# Designing a nanobody against a cupin domain-containing protein

The target was a cupin domain-containing protein with this sequence: MNNVPFTLSQVRPIRDAMTVSRPSGLGYGVPVTWFSLGAGTSITPEYYDCTTLYLGGEGNGKFLLGVDGQEVSVKPGEVLYVPPKTLCGTKTDSGMIYTEIILKKENFTMNNIIKAGQPTELKNLISYEEGSIANLDIAHADNMKFVLMAFDEGTGLTPHRAPGNAILTALEGKAIIGYEGKDYELNAGESFRFDKNGLHSVTAQGKFKMSLLLVIE

The starting binder was this nanobody, numbered sequentially along its chain: EVQLVESGGGLVQAGGSLRLSCAASGRTSIESFSGWFRQAPGKERTFVARIQGLDGSTYYADSVKGRFTISRDNAKNTVYLQMNSLKPEDTAIYYCAALFIFFTGSYKQYWGQGTQVTVSS

In silico complex, binder last:
């Protein structure tokens, strides 16, 4: 995977009458899969023995939850928490893209601000702190971290390395991402892949919010 | 863990100067930034000054620009706030804060216990 700004529609465009998935390659202990459903397609409800999270992407579609098939929409920048053994399917008339995160680790912690079955807009969960960077855990385990960060203008993360692969997603505003000696502008709706031990930095351009999903192998 | 300890607070007459110090101790980590915040009685804590860990860039709240200077001595792992031309409105508890990046992939902000600065007329 190239270490440049991307959107999910660039990596997994919607195709007519097709359902396509692609592993993100972050790590096997926390499977992260990008799904693209073509117009008029669906995925039959099924369940996992573990918790799953869904991140909304481009397009229009519904998640079908539980035995009653309750329909919910998950928009870009929203997360849907689905508990173990909860039936979950998807359908779309016009096409949809989303991310599936499978939390296989037995002893993970989920922030209770995220309610099961209720799509939640991530950027609204965290507020800017004057002169500082705010940090909010969404989920974590020994082998993963999923966090939100809110950067006041002029703040940033100094260059550093992390022990796993990560995807950073811009939720609001823009930042300069430093990666292995080169700078990239990242705008809301775009993502950036950090490889394990890659040298990276984040410098807010104005006020900036992001999510970070780190998977440790 | 990281521990931040402030010193240098006290009582001073308007127009005077004080220098605050913030010494960091504890486990090795990469400092993203260090800064000073203050809380006047009955008010919310507000930003005063920040210094970035890598490039030493400094940032100041408008209310203190030209009067306060933040600096760092990397050898002593200490951040300073030089406060000149002090005014009664500078009276507050001053807190040191720093955000550290750990090699485990965690980001953590630490706060000192605060040091009182009182500026009399």
């Amino acid at each position: 995977m190239n270490n440049v700004p991307f959107t999910l529609s660039q990596v997994r465009p919607i195709r007519d009458a097709m359902t396509v998935s692609r592993p993100s390659g972050l790590g096997y202990g926390v499977p992260v899969t990008w799904f693209s459903l073509g117009a008029g397609t669906s995925i039959t409800p099924e369940y996992y023995d573990c918790t799953t999270l869904y991140l909304g992407g481009e397009g229009n579609g519904k998640f079908l939850l539980g035995v009653d098939g309750q329909e919910v929409s998950v928009k870009p920048g929203e997360v849907l928490y689905v508990p173990p053994k909860t039936l979950c399917g998807t359908k779309t008339d016009s096409g949809m893209i989303y991310t599936e995160i499978i939390l296989k680790k037995e002893n993970f912690t989920m922030n209770n601000i995220i309610k099961a079955g209720q799509p939640t807009e991530l950027k609204n969960l965290i507020s800017y702190e004057e002169g500082s960077i705010a940090n909010l855990d969404i989920a974590h385990a020994d082998n993963m971290k999923f966090v939100l960060m809110a950067f006041d203008e002029g703040t940033g993360l100094t260059p550093h390395r992390a022990p796993g692969n990560a995807i950073l997603t811009a939720l609001e505003g823009k930042a300069i991402i430093g990666y292995e000696g080169k700078d990239y502008e990242l705008n809301a709706g775009e993502s950036f892949r950090f490889d394990k031990n890659g040298l990276h930095s984040v410098t807010a351009q104005g006020k900036f919010k992001m999510s970070l999903l780190l998977v440790i192998e | 863990e990281v521990q931040l300890v402030e010193s240098g607070g006290g009582l001073v007459q308007a127009g005077g100067s004080l220098r605050l110090s913030c010494a960091a101790s504890g486990r090795t980590s990469i400092e993203s930034f260090s800064g000073w915040f203050r809380q006047a009685p009955g008010k919310e804590r507000t930003f005063v000054a920040r210094i970035q860990g890598l490039d030493g860039s400094t940032y100041y709240a408008d209310s203190v620009k030209g009067r306060f200077t933040i600096s760092r001595d990397n050898a002593k792992n200490t951040v300073y706030l030089q406060m000149n031309s002090l005014k009664p409105e500078d009276t507050a508890i001053y807190y040191c804060a720093a955000l550290f990046i750990f090699f485990t992939g965690s980001y953590k902000q630490y706060w000192g216990q605060g040091t009182q600065v009182t500026v009399s007329s």

All structures and outcomes described here were predicted by a model, and none was verified by measurement.

## CDR1 and CDR3 along the target's Thr155–Pro163 stretch

The first variant carried Phe33→Gln and Phe103→Asp. In the binder's CDR1, Phe33 had rested against target Ser132 and Ile133, while Phe103 in CDR3 had grazed target Pro163. Upon these substitutions, the complex was predicted to form more readily, and the variant became the running best. Gln33 lay against target Ile133 and Thr155 and hydrogen-bonded to the Gly156 backbone, while Asp103 stayed peripheral. An amide can pair with exposed backbone as a phenyl ring cannot, which may explain the gain, although neither substitution was tested alone.

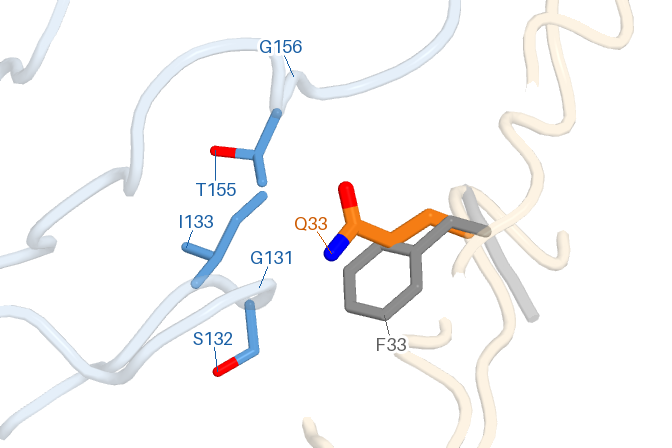
Phe33→Gln beside target Ile133, Thr155 and Gly156, with the old side chain gray, the new one orange and target residues blue. These views use one predicted model apiece and draw its polar contacts as dashes; only those that persist from model to model count as bonds in the text.

Ile101→Leu changed a CDR3 residue that leaned on target Leu157 and His160. The modelled complex bound far less tightly than the running best, and the binder could not be placed reliably. Since both side chains are hydrophobic and equal in size, the position probably depended on the branching of isoleucine.

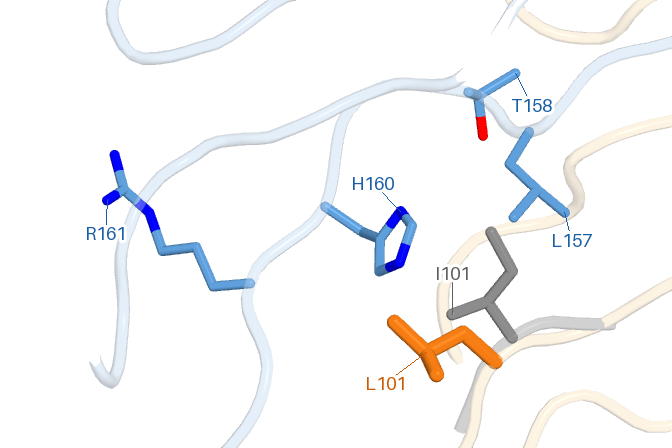
Ile101→Leu beside target Leu157 and His160.

Ser32→Trp came with Asp103→Glu. Binder Ser32 had hydrogen-bonded to the backbone of target Gly156 and Thr158, and Asp103 had skimmed target Pro163. The variant gave a large loss of predicted affinity, with no dependable pose. A bulky indole plausibly could not fit where the small hydroxyl had sat, though the glutamate may have contributed.

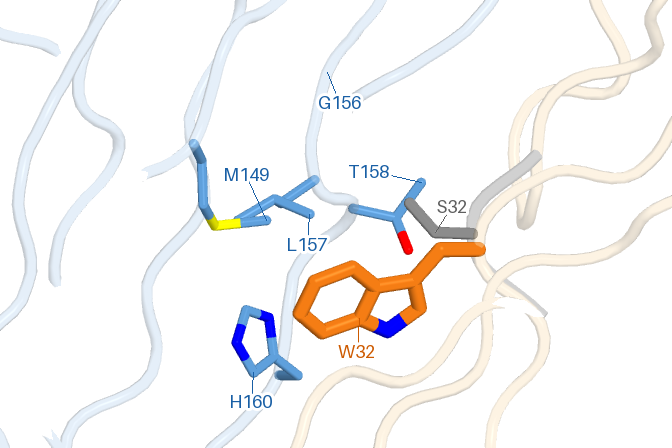
Ser32→Trp beside target Gly156, Leu157 and Thr158.

## CDR3 near target Lys145, Met149 and Leu212

Thr104→Asp was paired with Tyr107→Phe. Binder Thr104 had brushed target Lys145, Pro163, Leu214 and Ile216. Binder Tyr107 had nestled among target Met149, Leu157, His160 and Leu212, hydrogen-bonding to the histidine. Predicted binding strength seemed lower than for the running best. Phe107 kept only Met149 and Leu157, Asp104 remained marginal, and binder Ser106 lost its hydrogen bond to target Lys145. The tyrosine hydroxyl may have held the ring in place by tying it to target His160.

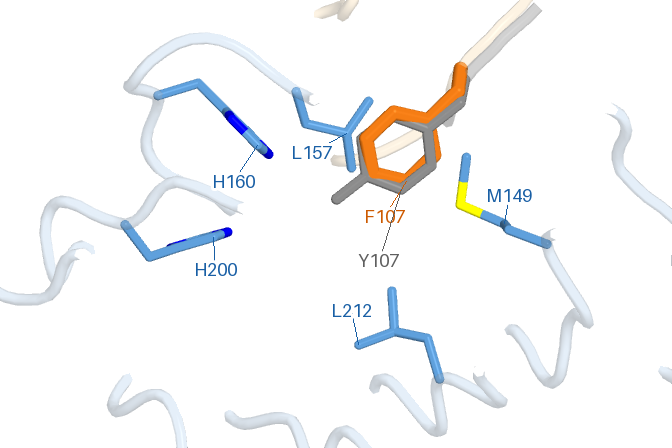
Tyr107→Phe beside target Met149, Leu157, His160 and Leu212.

Another variant combined Tyr59→Asn and Ser106→Trp. Tyr59, in CDR2, had lain against target Gly154, and binder Ser106 had hydrogen-bonded to target Lys145. The direction of predicted binding was steeply downward. Asn59 made no lasting contact, while Trp106 lay against target His140 and Lys145. The new packing apparently did not repay the loss of an aromatic contact and a polar side chain beside the lysine.

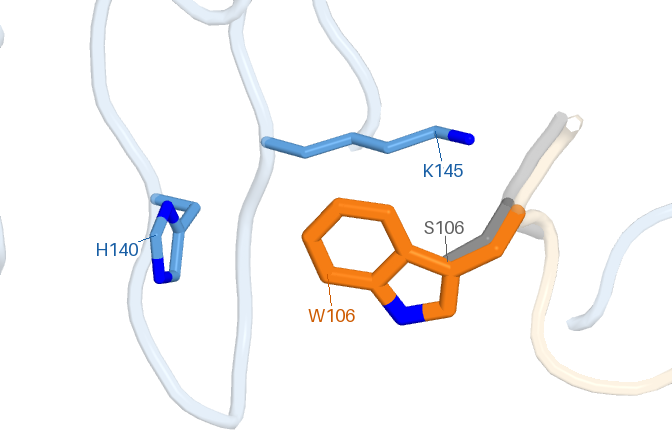
Ser106→Trp beside target His140 and Lys145.

Ser32→Asp and Tyr107→Trp replaced the binder's hydrogen-bond partners for the target's Gly156 and Thr158 backbone and for its His160, respectively. Given these substitutions, the model expected greatly diminished binding, and it found no convincing arrangement. A charged aspartate cannot donate a hydrogen bond as serine does, and tryptophan is wider than tyrosine and lacks its hydroxyl, so either could have been responsible.

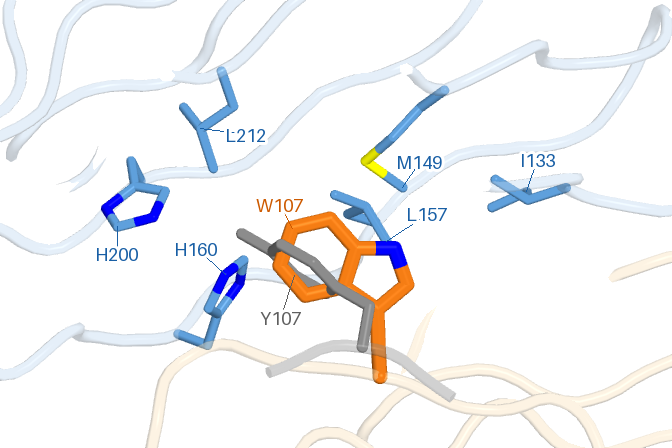
Tyr107→Trp beside target Met149, Leu157, His160 and Leu212.

Leu99→Ile accompanied Gly105→Glu. Binder Leu99 had rested on target Ile133, and Gly105 had lightly touched target Lys145, Pro163 and Leu214. Upon this change, the complex was predicted to form much less readily, and its geometry was left uncertain. A charge beside the target's proline and leucine may have been costly, as may the altered branching at binder position 99.

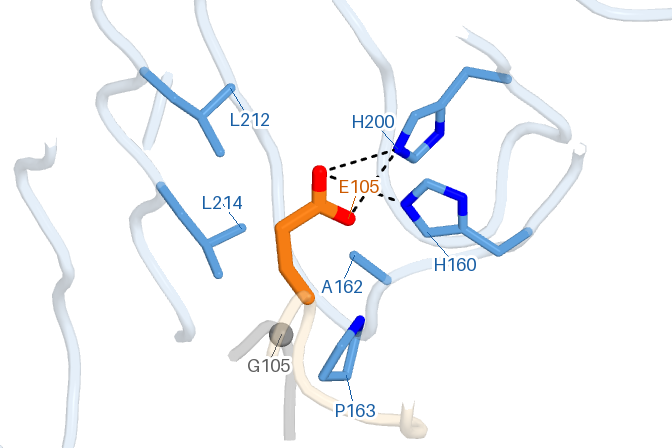
Gly105→Glu beside target Pro163, Leu212 and Leu214.

Gly105→Ser changed that same lightly contacting glycine on its own. The computed complex bound far less tightly than the running best and had no reliable pose. Even a small polar side chain was therefore enough to do harm. It may have been poorly suited to the nonpolar surroundings, or the loop may have needed the backbone freedom of glycine.

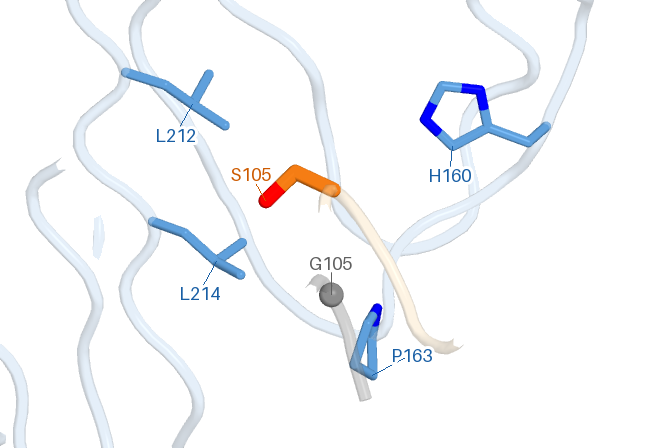
Gly105→Ser beside target His160, Pro163, Leu212 and Leu214.

## CDR2 and the tip of CDR3

Arg50→Lys altered a CDR2 residue that hydrogen-bonded to the backbone of target Gly131, Glu153 and Gly154 and lay against Thr155. This variant gave a loss of predicted affinity. Lys50 still touched target Gly131, Gly154 and Thr155 but hydrogen-bonded only to Glu153. The broad guanidinium group of arginine probably bridged the two target loops better than a single amino group could.

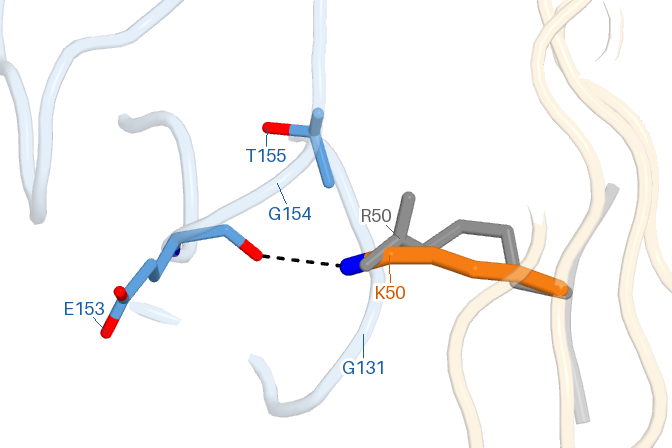
Arg50→Lys beside target Gly131, Glu153, Gly154 and Thr155.

Leu54→Asp was joined by Gly105→Leu. Binder Leu54 had sat against target Pro159, and Gly105 had been at the fringe of target Pro163 and Leu214. Modelled binding strength seemed lower than for the running best. Yet Asp54 touched target Thr158 and Pro159, and Leu105 reached target Ala162, Leu212 and Leu214, so the contacts did not explain the loss. Unlike serine, leucine at position 105 preserved a defined pose, perhaps because it suited the nonpolar neighbors.

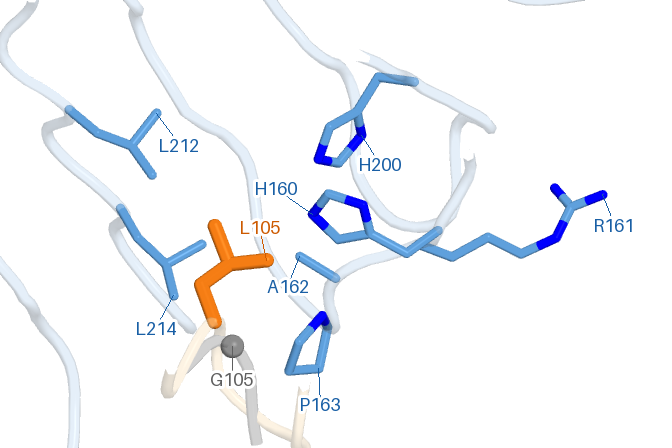
Gly105→Leu beside target Ala162, Leu212 and Leu214.

Gly105→Asp and Tyr107→Asp changed the binder glycine near target Leu214 and the ring lying against target Met149, Leu157, His160 and Leu212. Predicted binding moved sharply downward, and no trustworthy pose emerged. The likely cost was twofold: aromatic packing was removed, and carboxylates, which are expensive to strip of water, faced a largely hydrophobic surface.

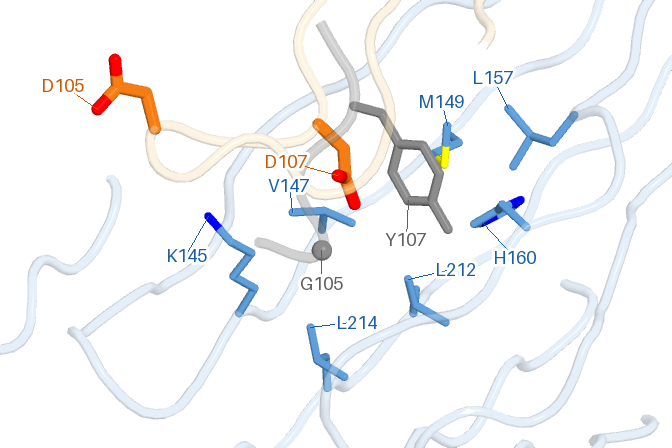
Gly105→Asp and Tyr107→Asp beside target Met149, Leu157, His160, Leu212 and Leu214.

Leu54→Arg came with Ser106→Asp. Binder Leu54 had contacted target Pro159, and Ser106 had hydrogen-bonded to target Lys145. Given this pair, the model expected improved binding, and both substitutions entered the running best. Asp106 formed a salt bridge with the lysine. Arg54 stretched along target Thr158 and Pro159, hydrogen-bonding to target Thr203 and, through its own backbone, to Thr158. Either site could have supplied the gain, which came despite the loss of hydrogen bonds from binder Phe47 to target Glu130 and from binder Arg50 to target Gly154.

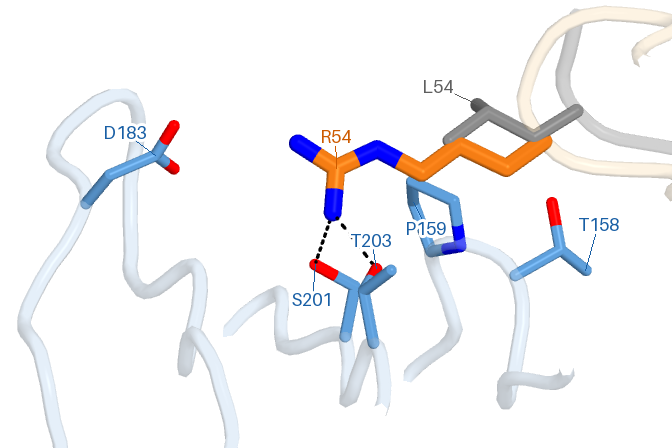
Leu54→Arg beside target Thr158, Pro159 and Thr203.

Gln52→Arg was combined with Thr104→Ser. Binder Gln52 had skimmed target Gly154, Thr155 and Gly156, while Thr104 had brushed target Lys145, Pro163, Leu214 and Ile216. Upon these substitutions, the complex was expected to form less readily. Arg52 gained a hydrogen bond to the target's Gly154 backbone, and Ser104 kept the same faint contacts, leaving the decline unexplained. An added hydrogen bond did not guarantee a better design.

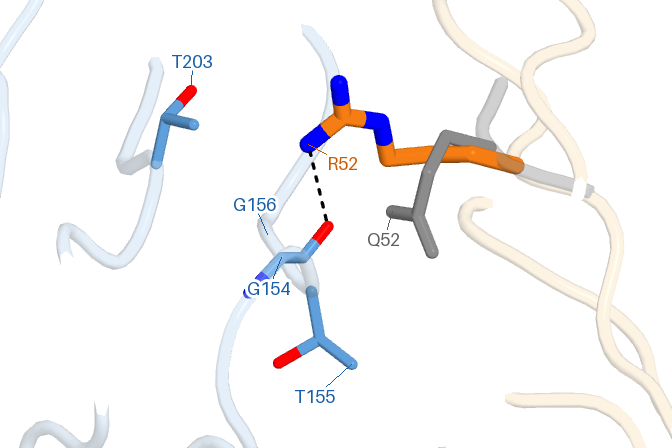
Gln52→Arg beside target Gly154, Thr155 and Gly156.

## Between the target's Ile133 strand and Gly156 loop

Gln33→Asn was tried with Gln109→Asp. In the running best, binder Gln33 hydrogen-bonded to the backbone of target Gly131 and Gly156 and lay against Ile133 and Thr155. Binder Gln109 grazed target Ser132 and Ile133. The variant showed a large loss of predicted affinity. The binder shifted, Asn33 kept only the bond to Gly156, Asp109 had no stable contact, and binder Ser32 lost its bonds to the target backbone. Asparagine was probably too short to span both target loops, although the new charge at position 109 may also have mattered.

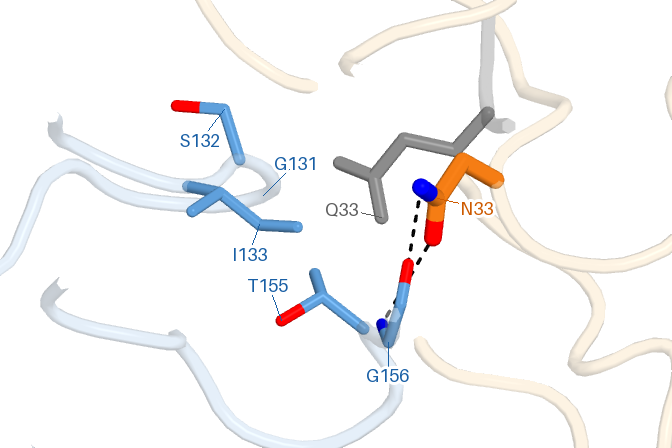
Gln33→Asn beside target Gly131, Ile133, Thr155 and Gly156.

Leu99→Tyr replaced a CDR3 side chain that rested on target Ile133. The modelled complex bound more tightly than the running best, and the substitution was carried forward. Tyr99 retained Ile133, reached target Asn135 and Leu157, and hydrogen-bonded to the asparagine. As the sole change, it earned the credit, probably because its ring covered more nonpolar surface while its hydroxyl found a polar partner.

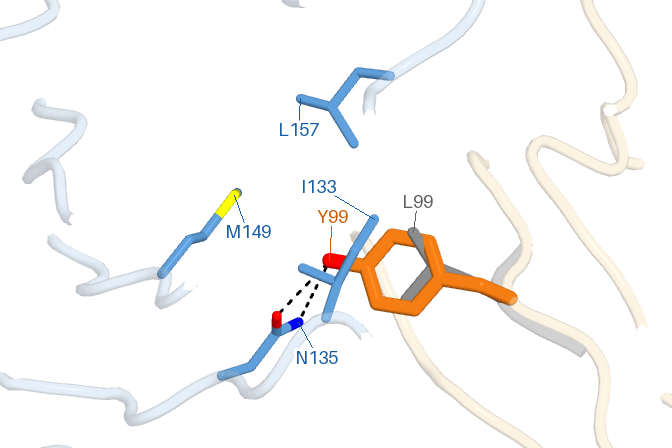
Leu99→Tyr beside target Ile133, Asn135 and Leu157.

Ser32→Asn was paired with Asp106→Arg. Binder Ser32 had bonded to the backbone of target Gly156 and Thr158, and Asp106 had formed the salt bridge with target Lys145. Computed binding strength seemed lower than for the running best. Asn32 kept the backbone bonds and touched target Leu157, but neighboring binder Gln33 lost its packing against target Ile133 and Thr155. Arg106 scarcely met the lysine. Replacing attraction with like charges was a plausible cause, as was crowding in CDR1.

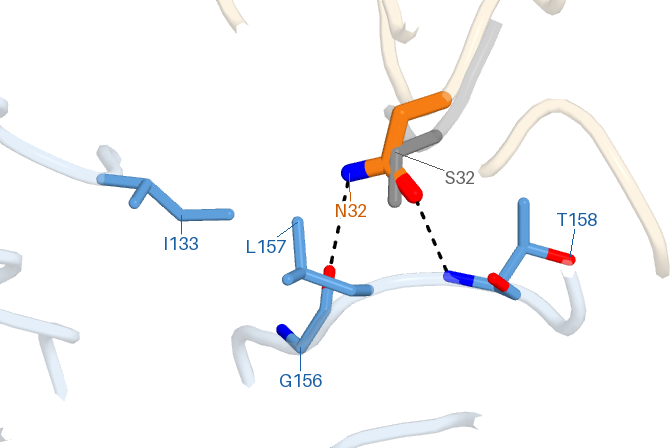
Ser32→Asn beside target Gly156, Leu157 and Thr158.

## The whole interface

The overall best was the Leu99→Tyr variant, which also carried Phe33→Gln, Leu54→Arg, Phe103→Asp and Ser106→Asp. It was predicted to bind far better than the starting nanobody, and its interface was modelled with confidence.

Its sequence was: EVQLVESGGGLVQAGGSLRLSCAASGRTSIESQSGWFRQAPGKERTFVARIQGRDGSTYYADSVKGRFTISRDNAKNTVYLQMNSLKPEDTAIYYCAAYFIFDTGDYKQYWGQGTQVTVSS

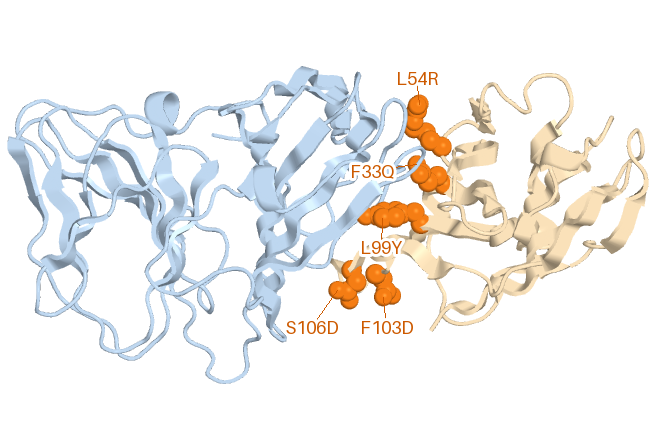
The final complex, with the target pale blue, the binder pale orange and the side chains that differ from the start as orange spheres.

The predictions favored a CDR3 that covered the surface around target Leu157 and His160 with closely fitted side chains: isoleucine at binder position 101, and tyrosines at 99 and 107 that combined packing with hydrogen bonds. Next to these, they favored aspartate at binder position 106, facing target Lys145.

Along the target's exposed loop backbone, they favored hydrogen-bond donors of suitable reach, namely binder Ser32, Gln33 and Arg50. Binder Arg54 lay along target Thr158 and Pro159, though its hydrogen bonds did not persist in the final model. The preferences at binder positions 50, 99, 101 and 105 rested on single substitutions, while the others were inferred from pairs.

The predictions disfavored every replacement tried for binder Gly105, especially polar or acidic ones. They also went against variants that enlarged Ser32, shortened Gln33, exchanged Tyr107 or put a bulky or positive side chain at position 106. Even the conservative Ile101→Leu and Arg50→Lys weakened predicted binding, so shape and hydrogen-bond geometry appeared to matter beyond chemical class.